The surface this antibody covers on its target, a DUF2922 domain-containing protein from Negativicutes, takes in one face of a helix, the loop that follows it, and neighboring strand and loop segments.

Target sequence: MAKTLEMVFRNTSGKEVTLNVADPKENLTLAEVKVIMQDIVAKNIFTSKTGDFAQVVEARMTSKDTAVLA

Starting antibody Fv: VH: QVQLQQSGPRLVRPSQTLSLTCAISGDSVSSSSALWSWIRQSPSRGLEWLGRTKLGSRWEDDYAVSVKSRITVNPDTSRNQFTLQLNSVTPEDTALYYCARLDPDIETLNKAFDYWGQGTLVTVSS VL: QSALTQPASVSGSPGQSITISCTGTSSDVGLFIGISWYQQHPDKAPKVLLYEVSKRPSGVSSRFSGSKSGNTASLTISGLQAEDQADYHCSSFVLSRGIVFGGGTKLTVL

Structure prediction before any mutation:
């Protein structure tokens, strides 16, 4: 089962942008992820084509199962 | 093609200021929101990120805790370059210094230090 | 102390596969945002091999692959060749530290 942590931010243009982390640490809590996301915004590290990250919106965990049909 | 060309003195005396310049071609110091960074390398410490400047709504700096009291990274938009200034150097600041670009854009495939200068070996000695 | 730990050296024979590990401390909470790997030959600047754990820039051989599990990232080099002899560095964003490099791994091709 492949897991992806999706960290959703709002950029300086008001658009939502998502930073993905493949195979995140087990047992991540929302509180831990939100602290990391706030630090990313405060340090102004990442950008998108429509602007820098400005605001934390939400975090999501997605899971994908793939089965090979023989 | 982006190129980073370094210049500056190779010998600096203790207590003086180390100053290095990184000239950019093929990109603009002010147009990409890149993290314009300085990194040094020594046998005892390996690669050590020192700091960077980035153009957000204004120029924003971030520095490694180990050098934060002594370091400044300055952009120069008129010459399309950025500089390292490290004050009050000691022999422990002897290292091979690199400038490098980190492209932080999550929609491109360049979330790494993709372009590096040629390196400047700086010796701090009497 | 580096927040990212690499073995000091690894070795392999031509044609074999080798793996270099990069392990984060508990302070990084297991998020490797911007984890990247660099190859450095003697007297040369580092050159990026992988970013975002496993993605290769254009021009990097598919012999270089990457993976991550928990706090450990791995660089695998398959079909080892003499020119792979170099130093290898991992780098990551570490929450309390910013951008950090591992201590580096010297690969010897026997």
């Amino acid at each position: 089962m492949a897991k992806t942590l999706e960290m959703v931010f709002r950029n300086t243009s008001g658009k939502e942008v998502t930073l993905n982390v493949a195979d995140p640490k087990e047992n991540l809590t929302l509180a831990e992820v939100k602290v990391i996301m706030q630090d990313i915004v405060a340090k102004n590290i990442f950008t998108s084509k429509t602007g820098d990250f400005a605001q934390v919106v939400e975090a999501r965990m997605t899971s994908k199962d793939t089965a090979v049909l023989a | 093609q982006v190129q980073l060309q370094q210049s500056g003195p190779r010998l600096v005396r203790p207590s003086q200021t180390l100053s290095l310049t990184c000239a950019i071609s093929g990109d603009s110091v002010s147009s990409s929101s890149a993290l314009w960074s300085w990194i040094r390398q020594s046998p005892s410490r390996g690669l050590e990120w020192l700091g960077r400047t980035k153009l957000g709504s204004r120029w924003e700096d971030d520095y490694a805790v180990s050098v934060k009291s002594r370091i400044t990274v300055n952009p120069d938009t008129s010459r399309n370059q950025f500089t390292l200034q490290l004050n009050s150097v000691t022999p422990e600041d002897t290292a091979l210094y690199y400038c490098a670009r980190l492209d932080p854009d999550i929609e491109t495939l360049n979330k790494a230090f993709d372009y590096w200068g040629q390196g400047t070996l700086v010796t701090v000695s009497s | 102390q580096s927040a990212l730990t690499q073995p000091a050296s690894v070795s392999g024979s031509p044609g074999q596969s080798i793996t270099i590990s990069c392990t984060g401390t508990s302070s990084d909470v297991g998020l490797f945002i911007g984890i990247s790997w660099y190859q450095q030959h003697p007297d040369k600047a580092p050159k990026v091999l992988l970013y975002e754990v496993s993605k290769r820039p254009s021009g990097v051989s598919s012999r270089f692959s990457g993976s991550k599990s928990g706090n450990t990232a791995s660089l695998t080099i398959s079909g080892l060749q003499a020119e792979d002899q170099a130093d290898y560095h991992c780098s990551s964003f570490v929450l309390s530290r910013g951008i950090v490099f591992g201590g580096g791994t010297k690969l010897t091709v026997l």

All structures and binding outcomes here are computed estimates, with no measurement behind them. Numbering is sequential along each chain. Antibody residues are marked heavy or light, and unmarked residues belong to the target. Each variant is compared with the reference, the best design so far.

We begin with heavy P104S/light G30D. Heavy Pro104, in CDR-H3, rests on Phe46 and Thr47, pairing backbones with the latter, while light Gly30 grazes Lys25. For this pair, predicted binding improves, and the variant becomes the reference. Heavy Ser104 keeps the pairing and adds a hydrogen bond to the Ile45 backbone. That bond may explain the gain, since light Asp30 makes only glancing contacts.

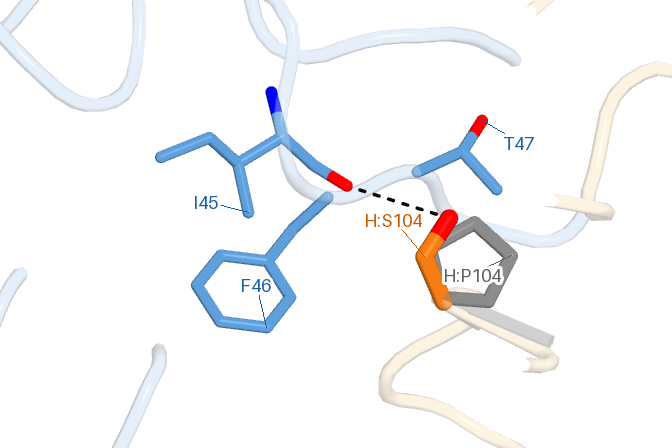
Heavy P104S beside Ile45, Phe46 and Thr47, with the old side chain gray, the new one orange and target residues blue. Dashes in these pictures mark polar contacts in a single prediction; the discussion ignores those that don't recur across predictions.

In light S26I/V29L, light Ser26 has no lasting contact and light Val29 brushes Lys25. Think of this as neutral for predicted binding, so the reference stays. Neither replacement engages the target further, which suggests the added hydrophobic bulk goes unused.

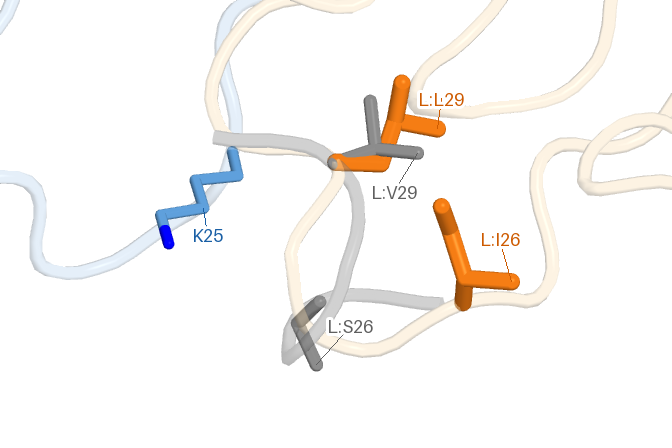
Light V29L and S26I, with target Lys25.

Heavy S33N/I106K changes a serine that skims Thr47 and an isoleucine that lies against Leu19, Phe46 and Phe53. Predicted affinity decreases sharply. Both new residues meet Lys49, and heavy positions 104 and 106 lose their backbone bonds to Thr47. A charged lysine probably cannot fill the isoleucine's hydrophobic site.

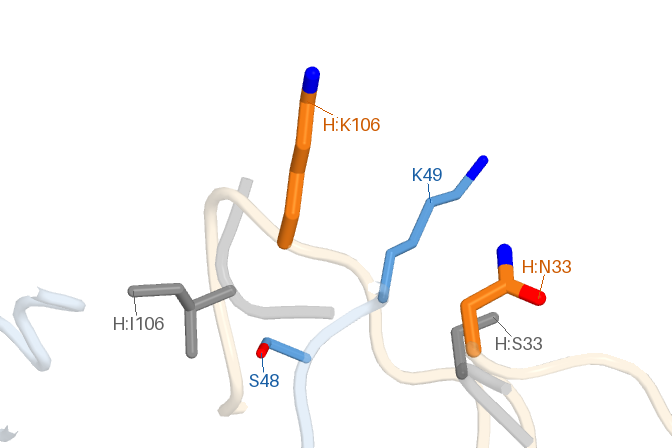
Heavy I106K/S33N near Ser48 and Lys49, with the old binder laid onto the new pose.

Heavy S104N/light F32S alters the serine bonded to Ile45 and Thr47 and a phenylalanine that just reaches Val21. Computed affinity turns out much lower. Heavy Asn104 keeps the serine's contacts, but heavy Ile106 leaves Phe46, and light Leu31 leaves Leu5 and Met7. The damage may be indirect, through altered loop shape.

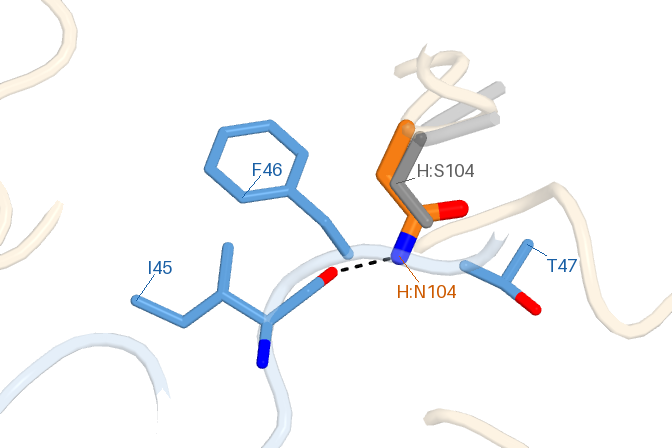
Heavy S104N with Ile45, Phe46 and Thr47.

Heavy Lys54 touches Asn44 and forms a salt bridge with Asp52, while light Phe93 covers Ile45 and Phe46. If we introduce heavy K54E/light F93Y, we see far looser predicted binding. No reliable pose emerges, so repulsion from Asp52 and a hydroxyl facing nonpolar surface remain only plausible explanations.

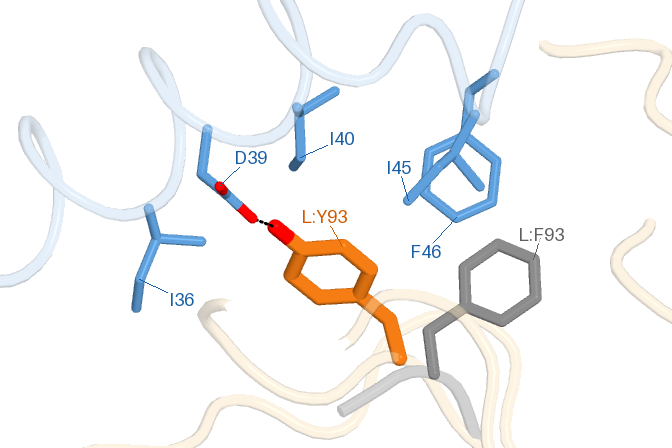
Light F93Y with Ile36, Asp39, Ile40, Ile45 and Phe46.

Next is heavy E107R/light L95I. Heavy Glu107 lies along Ser48 and Lys49, bonding to the latter's backbone. Light Leu95 touches Ile36, and its backbone bonds to Lys43. Modelled against the target, this variant loses affinity. Light Ile95 adds Asp39 and Ile40, but heavy Arg107 disengages and heavy Asp105 loses its salt bridge to Lys49. Positive charge beside that lysine is the likelier problem.

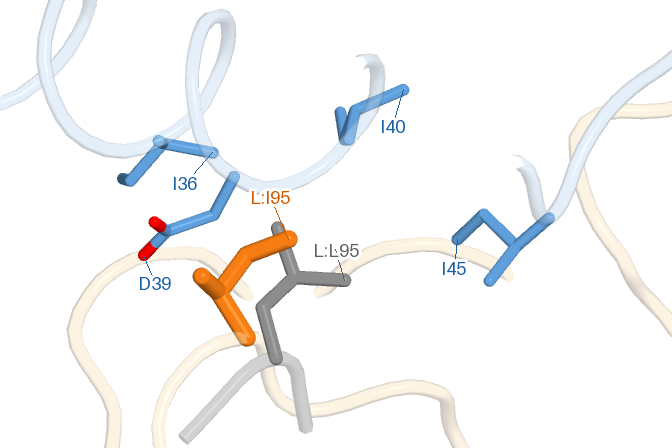
Light L95I with Ile36, Asp39, Ile40 and Ile45.

Heavy S104F/D105E replaces the serine bonded to Ile45 and the aspartate paired with Lys49. Here, predicted binding worsens. Both larger residues still touch the target loop, but the Ile45 hydrogen bond and the salt bridge vanish. Extra packing apparently cannot replace well-placed polar bonds.

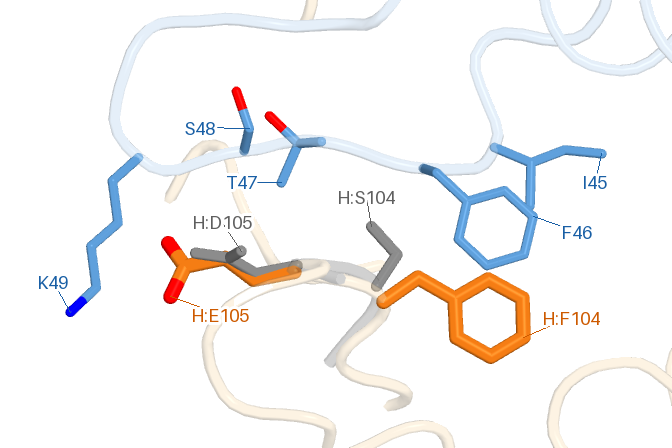
Heavy S104F/D105E along target residues Ile45 to Lys49.

Heavy E60T/light F93L changes a glutamate bonded to Asn44 and the ring over Ile45 and Phe46. Consider it neutral for predicted binding, leaving the reference in place. Threonine keeps the hydrogen bond and leucine keeps both hydrophobic contacts, so these positions seem to accept smaller residues that do the same job.

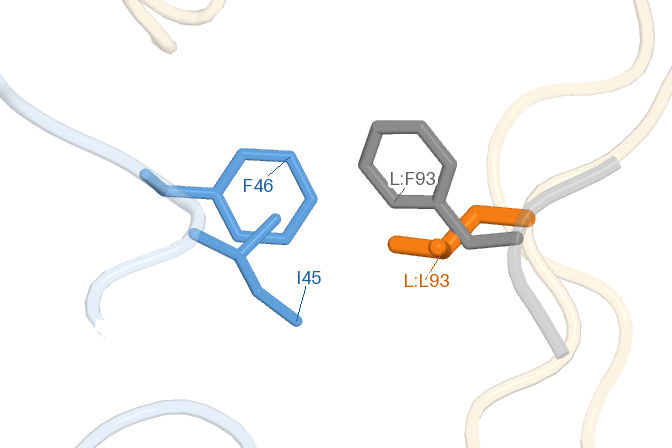
Light F93L beside Ile45 and Phe46.

Heavy W59R/E107D replaces a tryptophan with no stable contact and shortens the glutamate reaching Lys49. The variant's predicted affinity decreases. Heavy Arg59 only grazes Asn44, heavy Asp107 loses the Lys49 backbone bond, and the pose shifts, breaking CDR-H2 bonds to Lys43 and Asn44. Aspartate may be too short, though the tryptophan could also have supported its own loop.

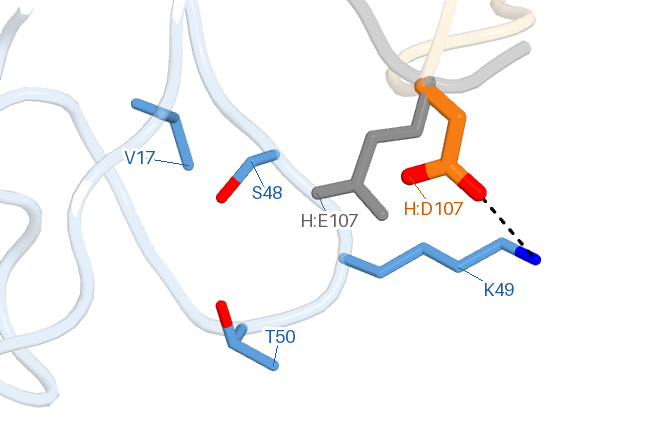
Heavy E107D with Val17, Ser48, Lys49 and Thr50.

In heavy L35I/light D30I, the leucine brushes Ile45 and the aspartate skims Lys25, Leu28 and Ile36. Expected affinity turns out lower. Heavy Ile35 settles on Ile45 and light Ile30 on Glu32 and Ile36, but heavy Ser104 loses its Ile45 bond, which may outweigh the new packing.

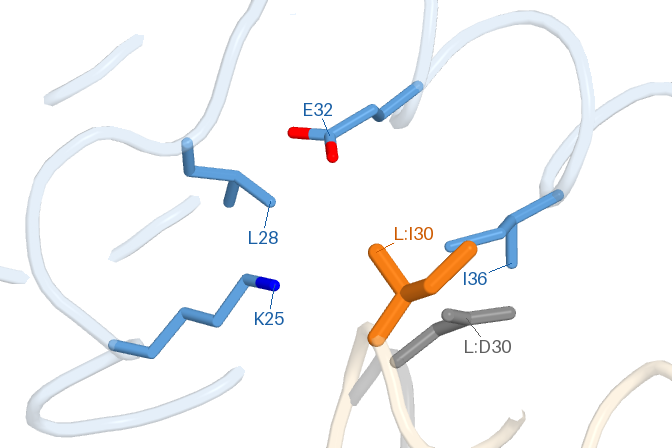
Light D30I with Lys25, Leu28, Glu32 and Ile36.

Heavy Ile106 sits against Leu19, Phe46 and Phe53, and light Ile33 also touches Phe46. If we introduce heavy I106L/light I33D, modelled binding is far looser, with no dependable pose to inspect. Burying a charge beside Phe46 is a likely cost, although leucine's different branching may contribute.

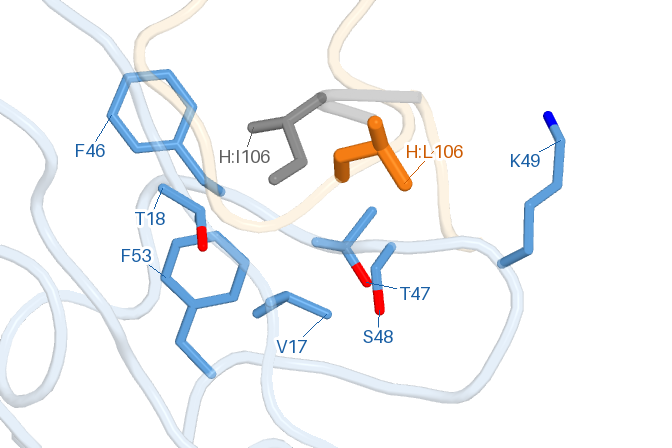
Heavy I106L laid onto the earlier pose, near Phe46, Thr47 and Phe53.

Heavy G56S/light L95Q changes a glycine at the fringe of Asn44 and Asp52 and the leucine on Ile36. The computed result is a loss in affinity. Heavy Ser56 stays peripheral, while light Gln95 keeps Ile36 but loses the Lys43 bond. A polar amide may suit this largely hydrophobic helix face poorly.

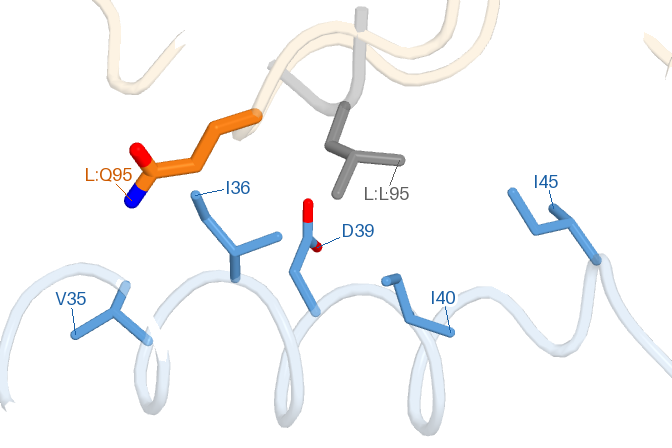
Light L95Q with Val35, Ile36, Asp39, Ile40 and Ile45.

Heavy R52Y/light L95R replaces that same leucine and an arginine bonded to the Lys43 backbone. With these mutations, predicted binding worsens. Heavy Tyr52 preserves its bond. Light Arg95 stretches over Val35, Ile36 and Asp39, yet forms no salt bridge and loses its own Lys43 bond, perhaps because it is too long for the site.

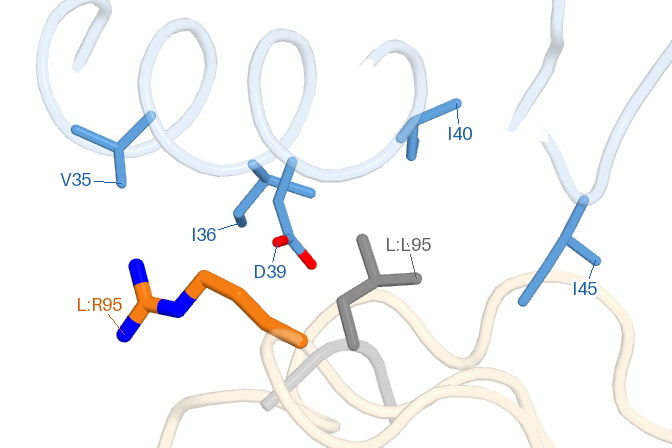
Light L95R with Val35, Ile36, Asp39, Ile40 and Ile45.

Light L31G/L95V shrinks two leucines, the first touching Leu5, Met7, Leu28 and Ile36, the second Ile36. Think of it as a predicted upgrade to binding, and our new reference. Light Gly31 merely brushes Lys25, but light Val95 meets Ile36, Asp39, Ile40 and Ile45 while keeping the Lys43 bond. Compact valine probably fits the helix better. The contacts do not explain why losing light Leu31 is tolerated.

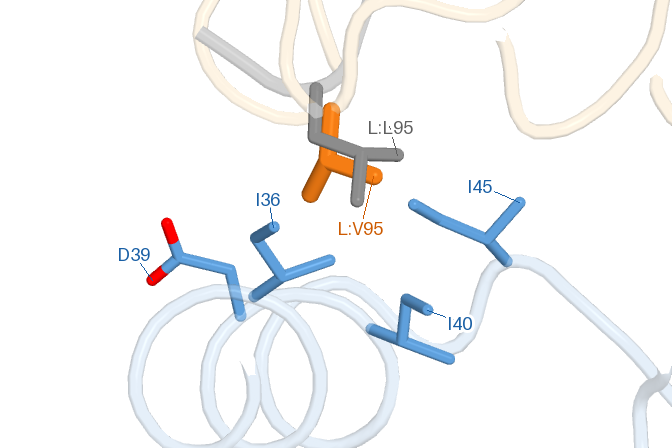
Light L95V with Ile36, Asp39, Ile40 and Ile45.

Heavy S104N/light V95E changes that valine and the serine bonded to Ile45 and Thr47. Predicted affinity decreases steeply. Heavy Asn104 retains both bonds, whereas light Glu95 keeps only Ile36. An acid near Asp39 and the isoleucines is the likelier cause, though the asparagine has now appeared in two large losses.

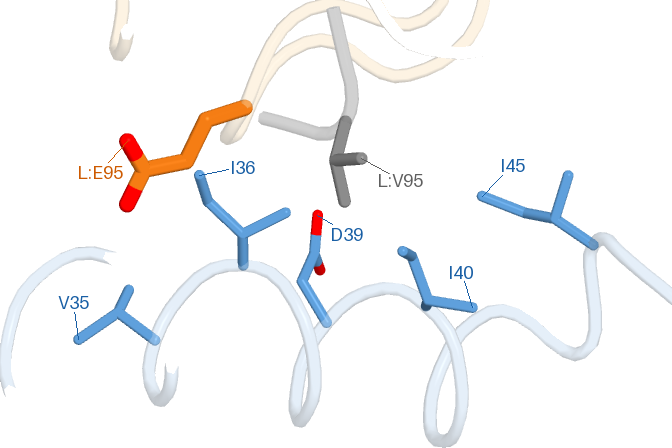
Light V95E with Val35, Ile36, Asp39, Ile40 and Ile45.

Heavy G56A/light D30E enlarges the glycine near Asn44 and Asp52 and the aspartate now resting on Ile36. Computed affinity turns out lower. Both positions keep their contacts, and although light Val95 slips off Ile45, the cause is unclear.

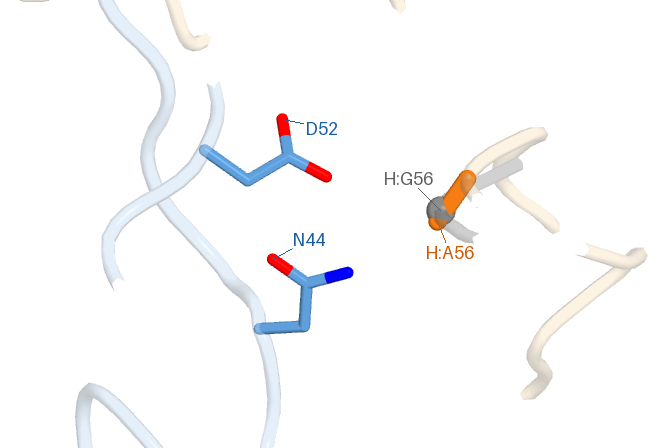
Heavy G56A beside Asn44 and Asp52.

Heavy Lys111 leans on Phe46, and light Asp30 on Ile36. If we introduce heavy K111L/light D30G, we see tighter predicted binding, and this becomes the reference. Heavy Leu111 covers both Ile45 and Phe46, while light Gly30 makes only faint contacts. Trading a charge for a hydrocarbon beside this nonpolar pair plausibly drives the gain.

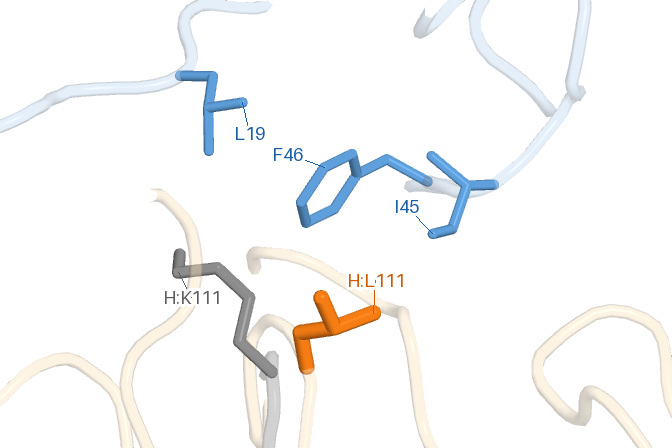
Heavy K111L with Leu19, Ile45 and Phe46.

Heavy L55F/L111K replaces a leucine grazing Asp52 and the leucine on Ile45 and Phe46. Modelled against the target, it shows a large loss in affinity. Heavy Phe55 holds no contact, heavy Lys111 gives up Ile45, and heavy Lys54 loses its Asn44 backbone bond. This fits a preference for leucine at heavy 111, though the phenylalanine may share the blame.

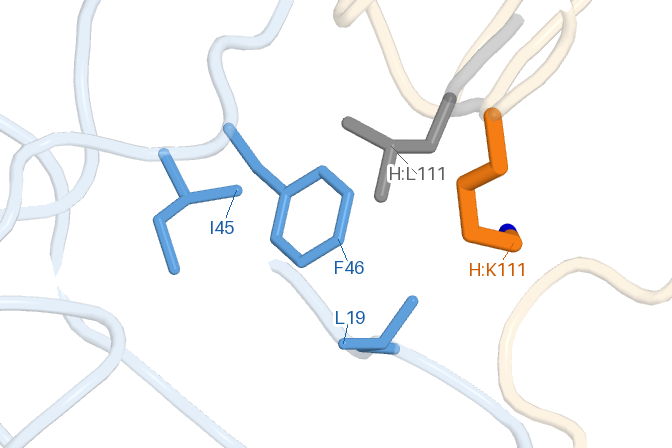
Heavy L111K with Leu19, Ile45 and Phe46.

The best design carries heavy P104S/K111L and light L31G/L95V, with light position 30 back at glycine. It is predicted to bind far better than the start, through a confidently modelled interface.

Final sequence: VH: QVQLQQSGPRLVRPSQTLSLTCAISGDSVSSSSALWSWIRQSPSRGLEWLGRTKLGSRWEDDYAVSVKSRITVNPDTSRNQFTLQLNSVTPEDTALYYCARLDSDIETLNLAFDYWGQGTLVTVSS VL: QSALTQPASVSGSPGQSITISCTGTSSDVGGFIGISWYQQHPDKAPKVLLYEVSKRPSGVSSRFSGSKSGNTASLTISGLQAEDQADYHCSSFVVSRGIVFGGGTKLTVL

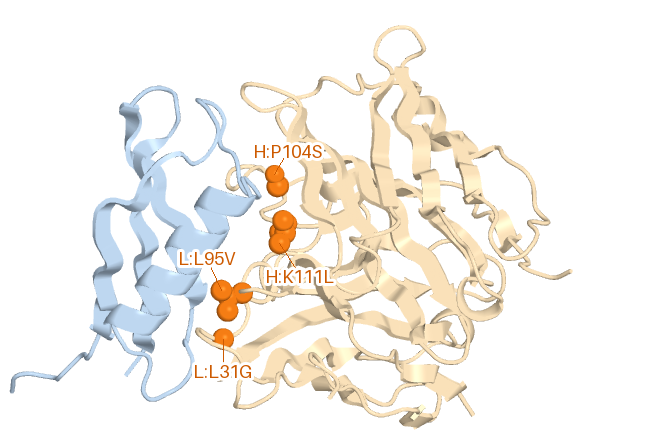
The final complex, with the target pale blue, the binder pale orange and side chains that differ from the start as orange spheres.

Because the mutations come in pairs, each position's preference is an inference. The predictions favor hydrophobic cover for Ile45, Phe46 and Phe53, supplied by heavy Ile106, heavy Leu111, light Ile33 and either phenylalanine or leucine at light 93, with a compact valine at light 95 against the helix. Around this core they favor polar groups of suitable reach: heavy Ser104 on the target loop's backbone, heavy Asp105 and Glu107 at Lys49, heavy Lys54 opposite Asp52, and a hydrogen-bonding residue at heavy 60 for Asn44. They disfavor charges on the hydrophobic patch, like charges facing Lys49 or Asp52, long polar side chains at light 95, and, more tentatively, anything larger than serine at heavy 104 or glycine at heavy 56.